# A nanobody against a Legionella hemerythrin-like protein

The target was a hemerythrin-like domain-containing protein from Legionella.

Target sequence: MSIYTFIKKDHRNVEELLAKIEKLEYDQIELRNDLFNKLQAKILVHSKAEEKIFYSPLQRFSLTEEEIKHAKEEHAKVEHMLERLSDSSLNGAGWFHLFTTMAATIRHHIREEESQIFEDAEVELSSEKAQEMEIAMKNEERKIEHNIHPHMR

Starting nanobody, numbered sequentially along the chain: QVQLQESGGGLVQPGGSLRLSCAASGRTFEILVISWFRQAPGKEREFVATANLVVPRTFYADSVQGRFTVSRDNAKNTVYLQMNSLKPEDTAVYYCAILASSPPGPLEWYWGQGTQVTVSS

Modelled complex:
């Protein structure tokens, strides 16, 4: 198993949560908040581990440097939208408008990552390194999950 | 790259109806979200409606819920806003906006030039 398969699996889990939330009616506030909390935790764990384990080494190669810079900027945009979506002042259609914007951003990011970034990463990373990164990614996600649980709401 | 043109605005009496159109032209690689906004003089631009094209759902601001309806022409790259039971408070410039990517460029919001809707006796 490689870092690419591991990241794709995380992406499918995120996409599943996005789809569940996008189907909710305005008045399903408790279910929305429950699913959103799960989504937020999954995104933060994935993004932080991905930046440390996958992006940082790739950012040092000329082939992938600019792609990684843009990918990190997309992570920051999503984190900002997650913060706004956590704000209790948003409700109803306004909340879903912002959520729809974030979901589109996440799907665009996933598609670019799984196509161009993975293709270029395979040029720079050996299969052995990709296997090592998969193990490191798993361990980093577990570490981050333990740190988040006391603060996750 | 992507140009949006709104049409269908005009002067209408309270209780009347108008249908706005938003047509996208140019080279568009992928449109993910279509939204309608409006801006009255001296006020901030406000959200009216959003259509998610990936997961077919439409959301409306509370102030227009039940009166406005978004529809699409599947054969064309055109979205409509049907506005019924219009009130003087609906008077504004209405903008269509799309969230789209134009590879290799980033995902961006593109805006039309707007169409005036005036609800007045």
């Amino acid at each position: 198993m490689s870092i690419y398969t591991f990241i794709k699996k995380d992406h499918r889990n995120v996409e599943e949560l996005l789809a569940k939330i996008e189907k909710l009616e305005y008045d399903q506030i408790e279910l929305r908040n429950d699913l959103f909390n799960k989504l937020q935790a999954k995104i933060l764990v994935h993004s932080k581990a991905e930046e440390k384990i996958f992006y940082s080494p790739l950012q040092r190669f000329s082939l992938t440097e600019e792609e990684i810079k843009h990918a990190k900027e997309e992570h920051a945009k999503v984190e900002h939208m997650l913060e706004r979506l956590s704000d209790s002042s948003l409700n109803g259609a306004g909340w879903f408008h912002l959520f729809t914007t974030m979901a589109a951003t996440i799907r665009h990011h996933i598609r670019e990552e799984e196509s161009q970034i993975f293709e270029d990463a395979e040029v720079e990373l050996s299969s052995e390194k990709a296997q090592e990164m998969e193990i490191a990614m798993k361990n980093e996600e577990r570490k981050i999950e333990h740190n988040i649980h006391p603060h996750m709401r | 790259q992507v140009q949006l043109q709104e049409s269908g605005g005009g002067l209408v009496q309270p209780g009347g109806s108008l249908r706005l159109s938003c047509a996208a032209s140019g080279r568009t690689f992928e449109i993910l979200v279509i939204s309608w906004f409006r801006q009255a003089p001296g006020k901030e631009r406000e959200f009216v409606a959003t259509a998610n094209l990936v997961v077919p759902r439409t959301f409306y601001a509370d102030s227009v819920q039940g009166r406005f309806t978004v529809s699409r022409d599947n054969a064309k790259n055109t979205v409509y806003l049907q506005m019924n039971s219009l009130k003087p408070e609906d008077t504004a410039v209405y903008y269509c906006a799309i969230l789209a990517s134009s590879p290799p460029g980033p995902l961006e919001w593109y805006w039309g030039q707007g169409t005036q809707v005036t609800v007045s006796s």

All structures and binding outcomes described here were predicted by computation, not measured.

## 1. L99Y and P104R

Predicted affinity following the CDR3 replacements L99Y and P104R turned out higher. Leucine had rested against target T101. Tyrosine kept that contact, reached A104 and hydrogen-bonded to T105, as suits a ring tipped with a hydroxyl. Position 104 of the binder had no stable contact before or after, which suggested, without proving, that tyrosine mattered more. This design became the reference.

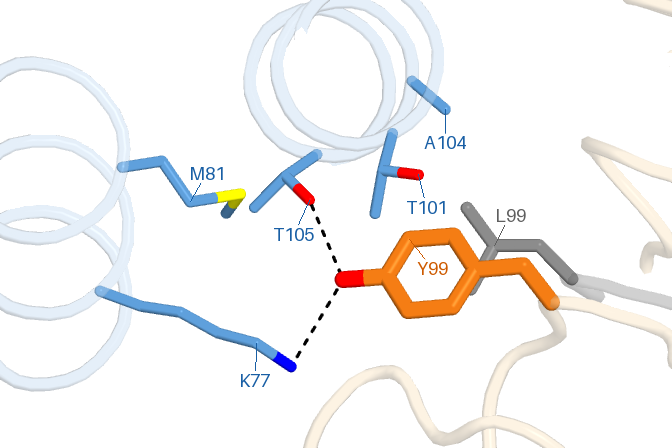
L99Y near target K77, T101, A104 and T105, with the old side chain gray, the new one orange and target residues blue. Only one of the repeated predictions is pictured each time, with dashes for its possible hydrogen bonds; only those that persist from model to model count as bonds in the text.

## 2. N52S and P106R

The thing to know about N52S in CDR2 and P106R in CDR3 is that together they strengthened the modelled interaction. Asparagine had hydrogen-bonded to target E22 and lain against T100, whereas serine only grazed T100. Arginine brushed target H70, where proline had made no lasting contact. These contacts did not explain the gain. Both replacements were carried forward.

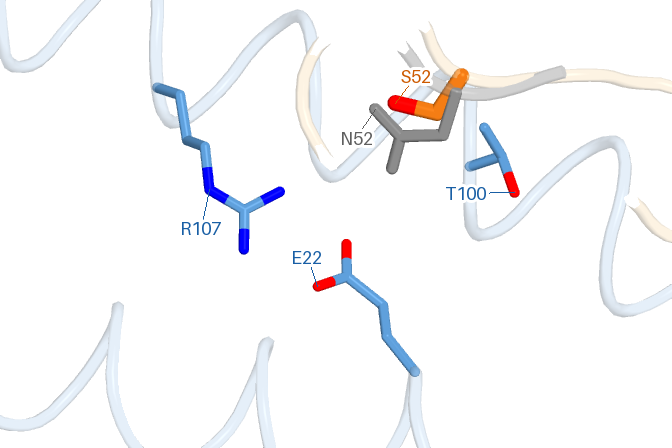
N52S with target E22, T100 and R107.

## 3. V54D and S101A

According to the prediction, V54D in CDR2 with S101A in CDR3 made the binder no better or worse at holding the target. Aspartate lay against target R107 as valine had, but formed no salt bridge despite its opposite charge. Alanine, like serine, only skimmed target H108. The reference stood.

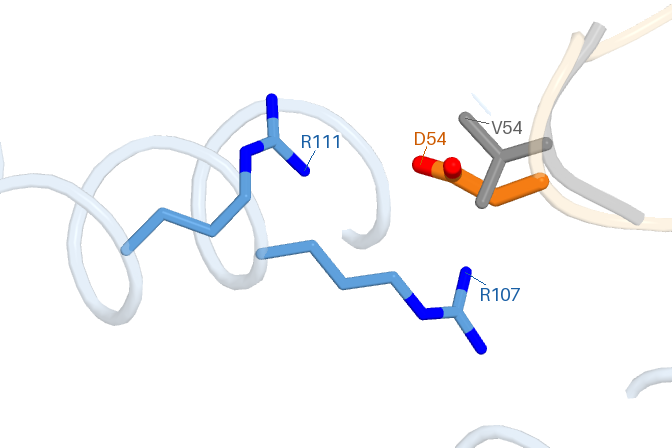
V54D with target R107 and R111.

## 4. L107I

Once L107I was in CDR3, expected affinity was essentially unchanged. Both isomers packed against target T105 and H108 and hydrogen-bonded to K77 through their backbone. The site apparently accepted either branching pattern in a hydrophobic side chain of this size. Leucine was retained.

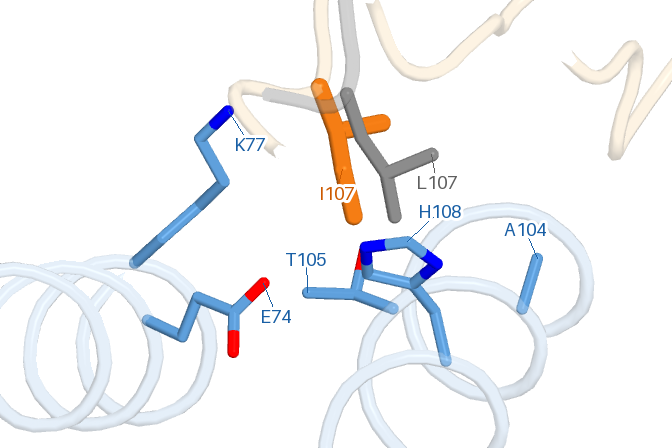
L107I with target K77, T105 and H108.

## 5. F59M and R106F

Computed affinity following F59M in CDR2 and R106F in CDR3 turned out lower. Methionine still met target Y26 and F96, though a flexible chain may fit these aromatic neighbors less well than a ring. At binder position 106, a light touch on target H70 gave way to packing against E73, and a positive charge was lost beside that acid. Either replacement could have been responsible, and neither was kept.

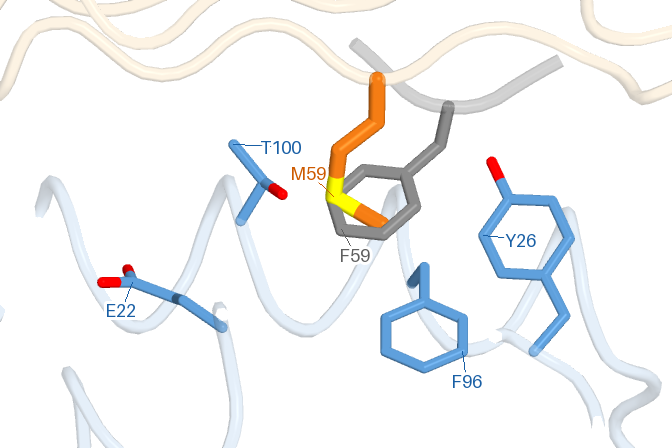
F59M with target Y26 and F96.

## 6. Y99T and R106T

The CDR3 pair Y99T and R106T greatly weakened the predicted interaction. In the reference, tyrosine hydrogen-bonded to target K77 and T105 and covered T101 and A104, while arginine grazed H70. The new design could not be placed on the target with confidence, so its contacts were unknown. Threonine was plausibly too short to stand in for tyrosine, but the effects were not separated. The pair was dropped.

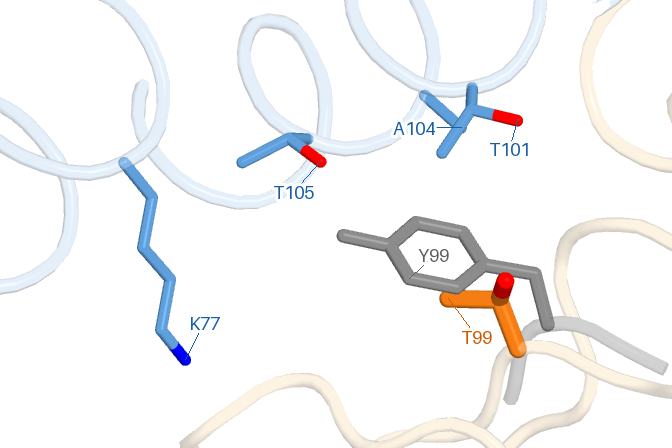
Y99T with target K77, T101, A104 and T105.

## 7. S102L and W109D

According to the prediction, S102L and W109D in CDR3 left the binder about as good at holding the target. Position 102 made no persistent contact in either form. Tryptophan had packed against target H97 and T101, and aspartate gave this up. A new backbone hydrogen bond from binder G105 to target H70 may have helped compensate. The reference was unchanged.

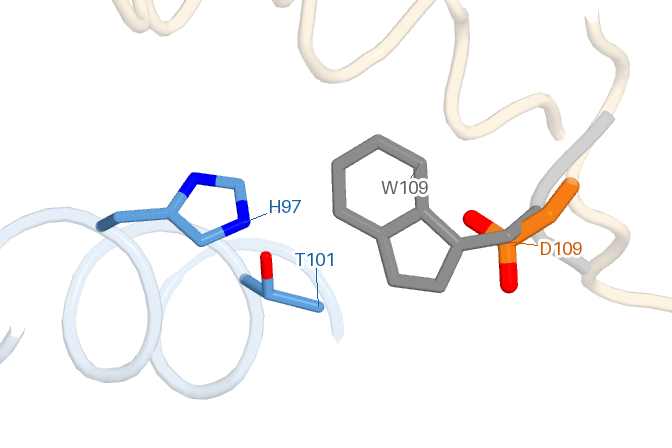
W109D with target H97 and T101.

## 8. V54E

Once V54E was in CDR2, predicted affinity was higher. Glutamate preserved valine's packing against target R107 and added salt bridges to R107 and R111. It is one methylene longer than the aspartate of design 3, and that reach probably let its carboxylate engage the arginines. Binder T50 also regained contact with target T100. This design became the reference.

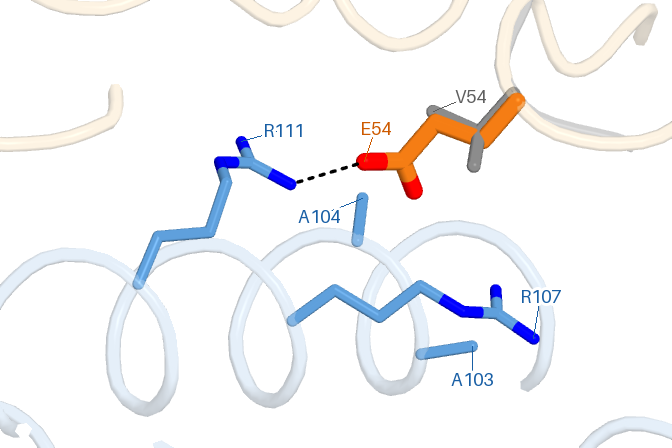
V54E with target R107 and R111.

## 9. S101Y

Modelled affinity following S101Y in CDR3 turned out much lower. Serine had scarcely met target H108, whereas tyrosine packed against it and hydrogen-bonded to E112. However, binder Y99 lost its contact with target A104. The bulky ring may have disturbed the seating of the loop at a cost that its new contacts could not repay. Serine stayed.

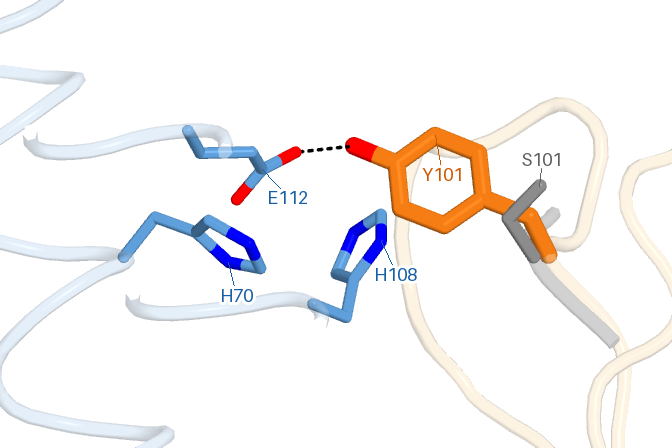
S101Y with target H108 and E112.

## 10. T50Q

The CDR2 replacement T50Q weakened the computed interaction. Threonine had packed against target H97 and T100 and hydrogen-bonded to H97. Glutamine did the same and added a hydrogen bond to T100, but binder V33 lost its contact with that residue. The longer side chain may have crowded a spot better suited to threonine, and it was not adopted.

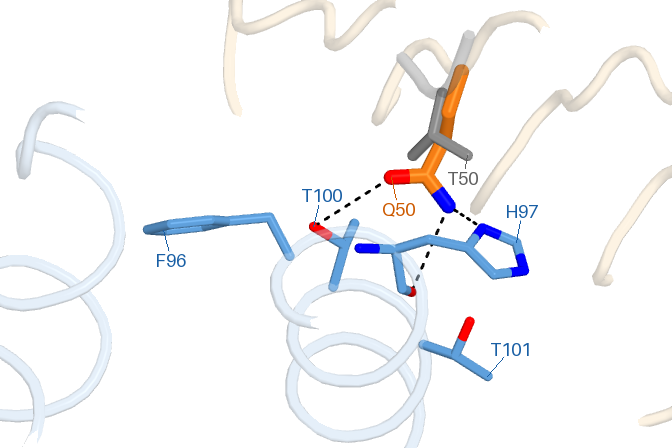
T50Q with target H97 and T100.

## 11. Y99L

According to the prediction, the CDR3 reversion Y99L made the binder worse at holding the target. Leucine could not form tyrosine's hydrogen bonds to target K77 and T105, and it only brushed T101 and A104. Made alone, this replacement isolated the value of tyrosine, which seemed to lie in combining a broad ring with a far-reaching hydroxyl. Tyrosine remained.

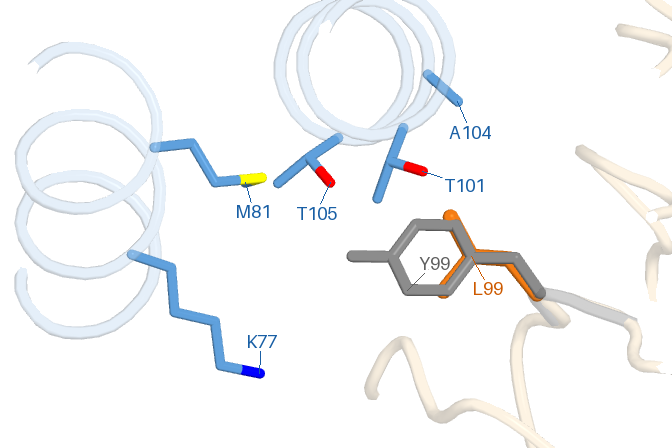
Y99L with target K77, T101, A104 and T105.

## 12. F59L and L107A

Once F59L in CDR2 and L107A in CDR3 were in the sequence, expected affinity was far lower. Leucine at 59 still touched target Y26 and F96. Alanine kept the backbone hydrogen bond to target K77 but lost the packing against T105 and H108. Binder L32 also left target A104, and binder E54 lost its salt bridge to R107. Shrinking both hydrophobic side chains probably loosened the fit, though their shares were unknown. Both were discarded.

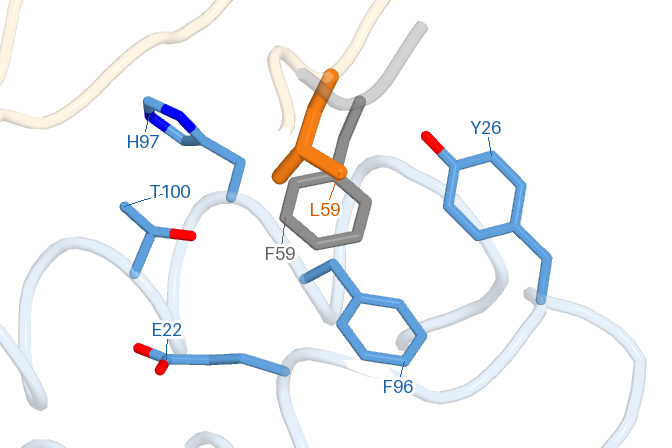
F59L with target Y26 and F96.

## 13. E54F

Predicted affinity following E54F in CDR2 turned out about the same. Phenylalanine gave up the salt bridges to target R107 and R111 but packed against A104 and R107, while binder T50 lost its hydrogen bond to target H97. Broader nonpolar contact apparently made up for the losses, so charge was not the only way to use this site. Glutamate stayed in the reference.

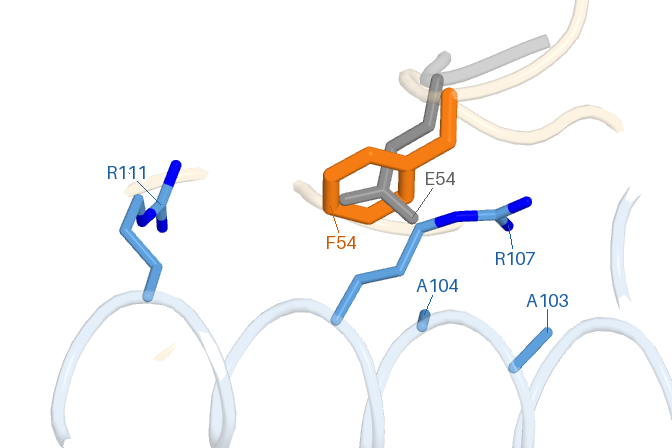
E54F with target A104, R107 and R111.

## 14. S52R and R104S

Together, S52R in CDR2 and R104S in CDR3 sharply weakened the modelled interaction. Where serine had grazed target T100, arginine packed against T100 and E22 and formed a salt bridge with E22. It also brought its positive charge close to target R107, and binder T50 and E54 both lost contacts. Repulsion and crowding were plausible causes, although R104S, which removed a faint contact with target H70, could have contributed. Neither was kept.

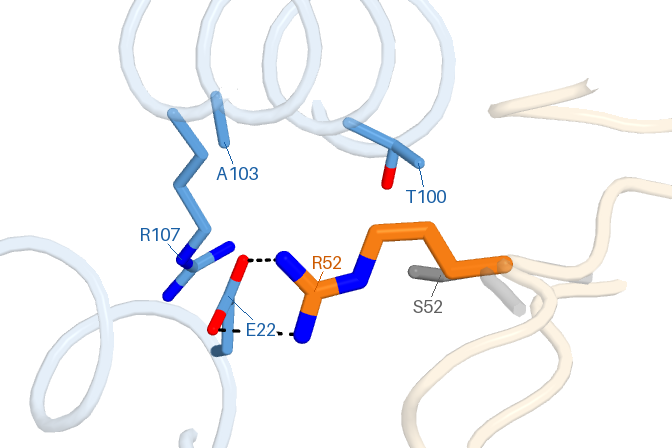
S52R with target E22, T100 and R107.

## 15. V33I and R106M

According to the prediction, V33I in CDR1 with R106M in CDR3 made little difference to the binder's hold. Isoleucine extended valine's contact with target T100 to T101 and A104. Methionine exchanged the salt bridge to target E73, which arginine made in this reference, for packing against H70, E73 and E74. The added packing may have balanced the lost charge pair. The reference stood.

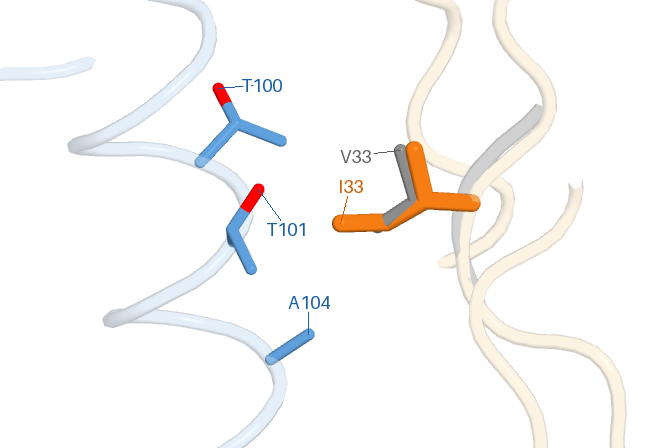
V33I with target T100, T101 and A104.

## 16. Y99N and S101K

Once Y99N and S101K were in CDR3, computed affinity was much lower. Asparagine lacked tyrosine's hydrogen bonds to target K77 and T105 and hardly reached T101 and A104. Lysine turned serine's glancing contact with target H108 into packing and formed a salt bridge with E112. Designs 9 and 11 suggested that both the added bulk and the missing tyrosine could have hurt. The pair was not adopted.

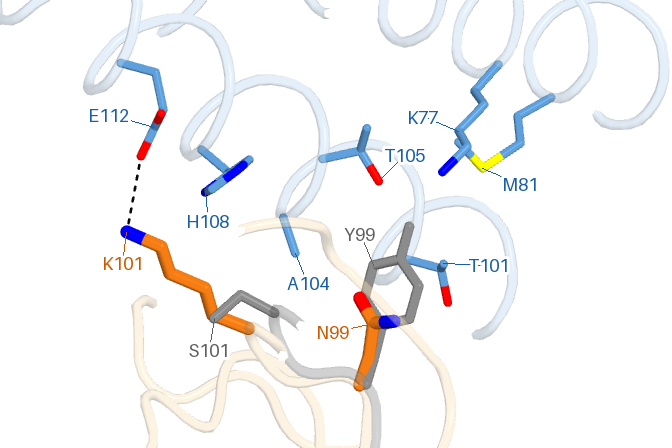
Y99N and S101K with target K77, T101, A104, T105, H108 and E112.

## The final design and what the target favored

The best overall was design 8, which carried N52S, V54E, L99Y, P104R and P106R. It was predicted to bind far better than the starting nanobody, with a confidently modelled interface.

Final sequence: QVQLQESGGGLVQPGGSLRLSCAASGRTFEILVISWFRQAPGKEREFVATASLEVPRTFYADSVQGRFTVSRDNAKNTVYLQMNSLKPEDTAVYYCAIYASSPRGRLEWYWGQGTQVTVSS

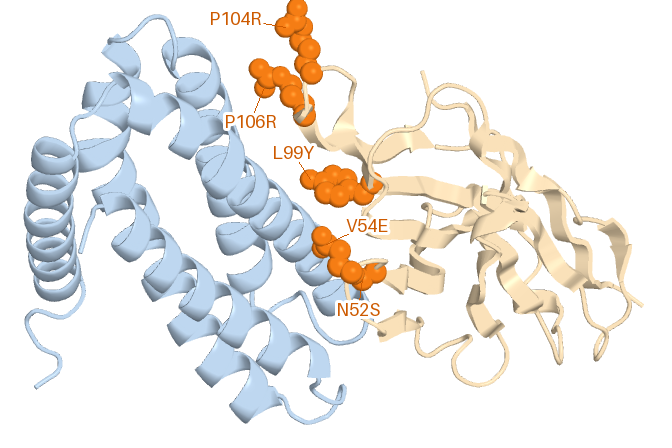
The final complex, with the target pale blue, the binder pale orange and side chains that differ from the start as orange spheres.

The predictions favored a binder that covered the target's helical surface from H97 to R111. The clearest preferences were tyrosine at binder position 99, reaching target K77 and T105, and glutamate or phenylalanine at 54, against target R107. Leucine or isoleucine suited position 107, against target T105 and H108, and compact side chains suited 50, 52 and 101. Phenylalanine at 59, beside target Y26 and F96, seemed worth keeping, although it was never replaced alone.

Binder E30, L32, F37, F47, V55, R57 and Y60 also contacted the target but went untested. Positions 33, 106 and 109 tolerated some change within paired replacements.

The predictions argued against shrinking binder Y99, lengthening T50 or adding bulk at 101 and, less directly, against alanine at 107 or a positive charge at 52 near target R107. An extra hydrogen bond or salt bridge was no assurance of improvement when neighboring residues lost their contacts.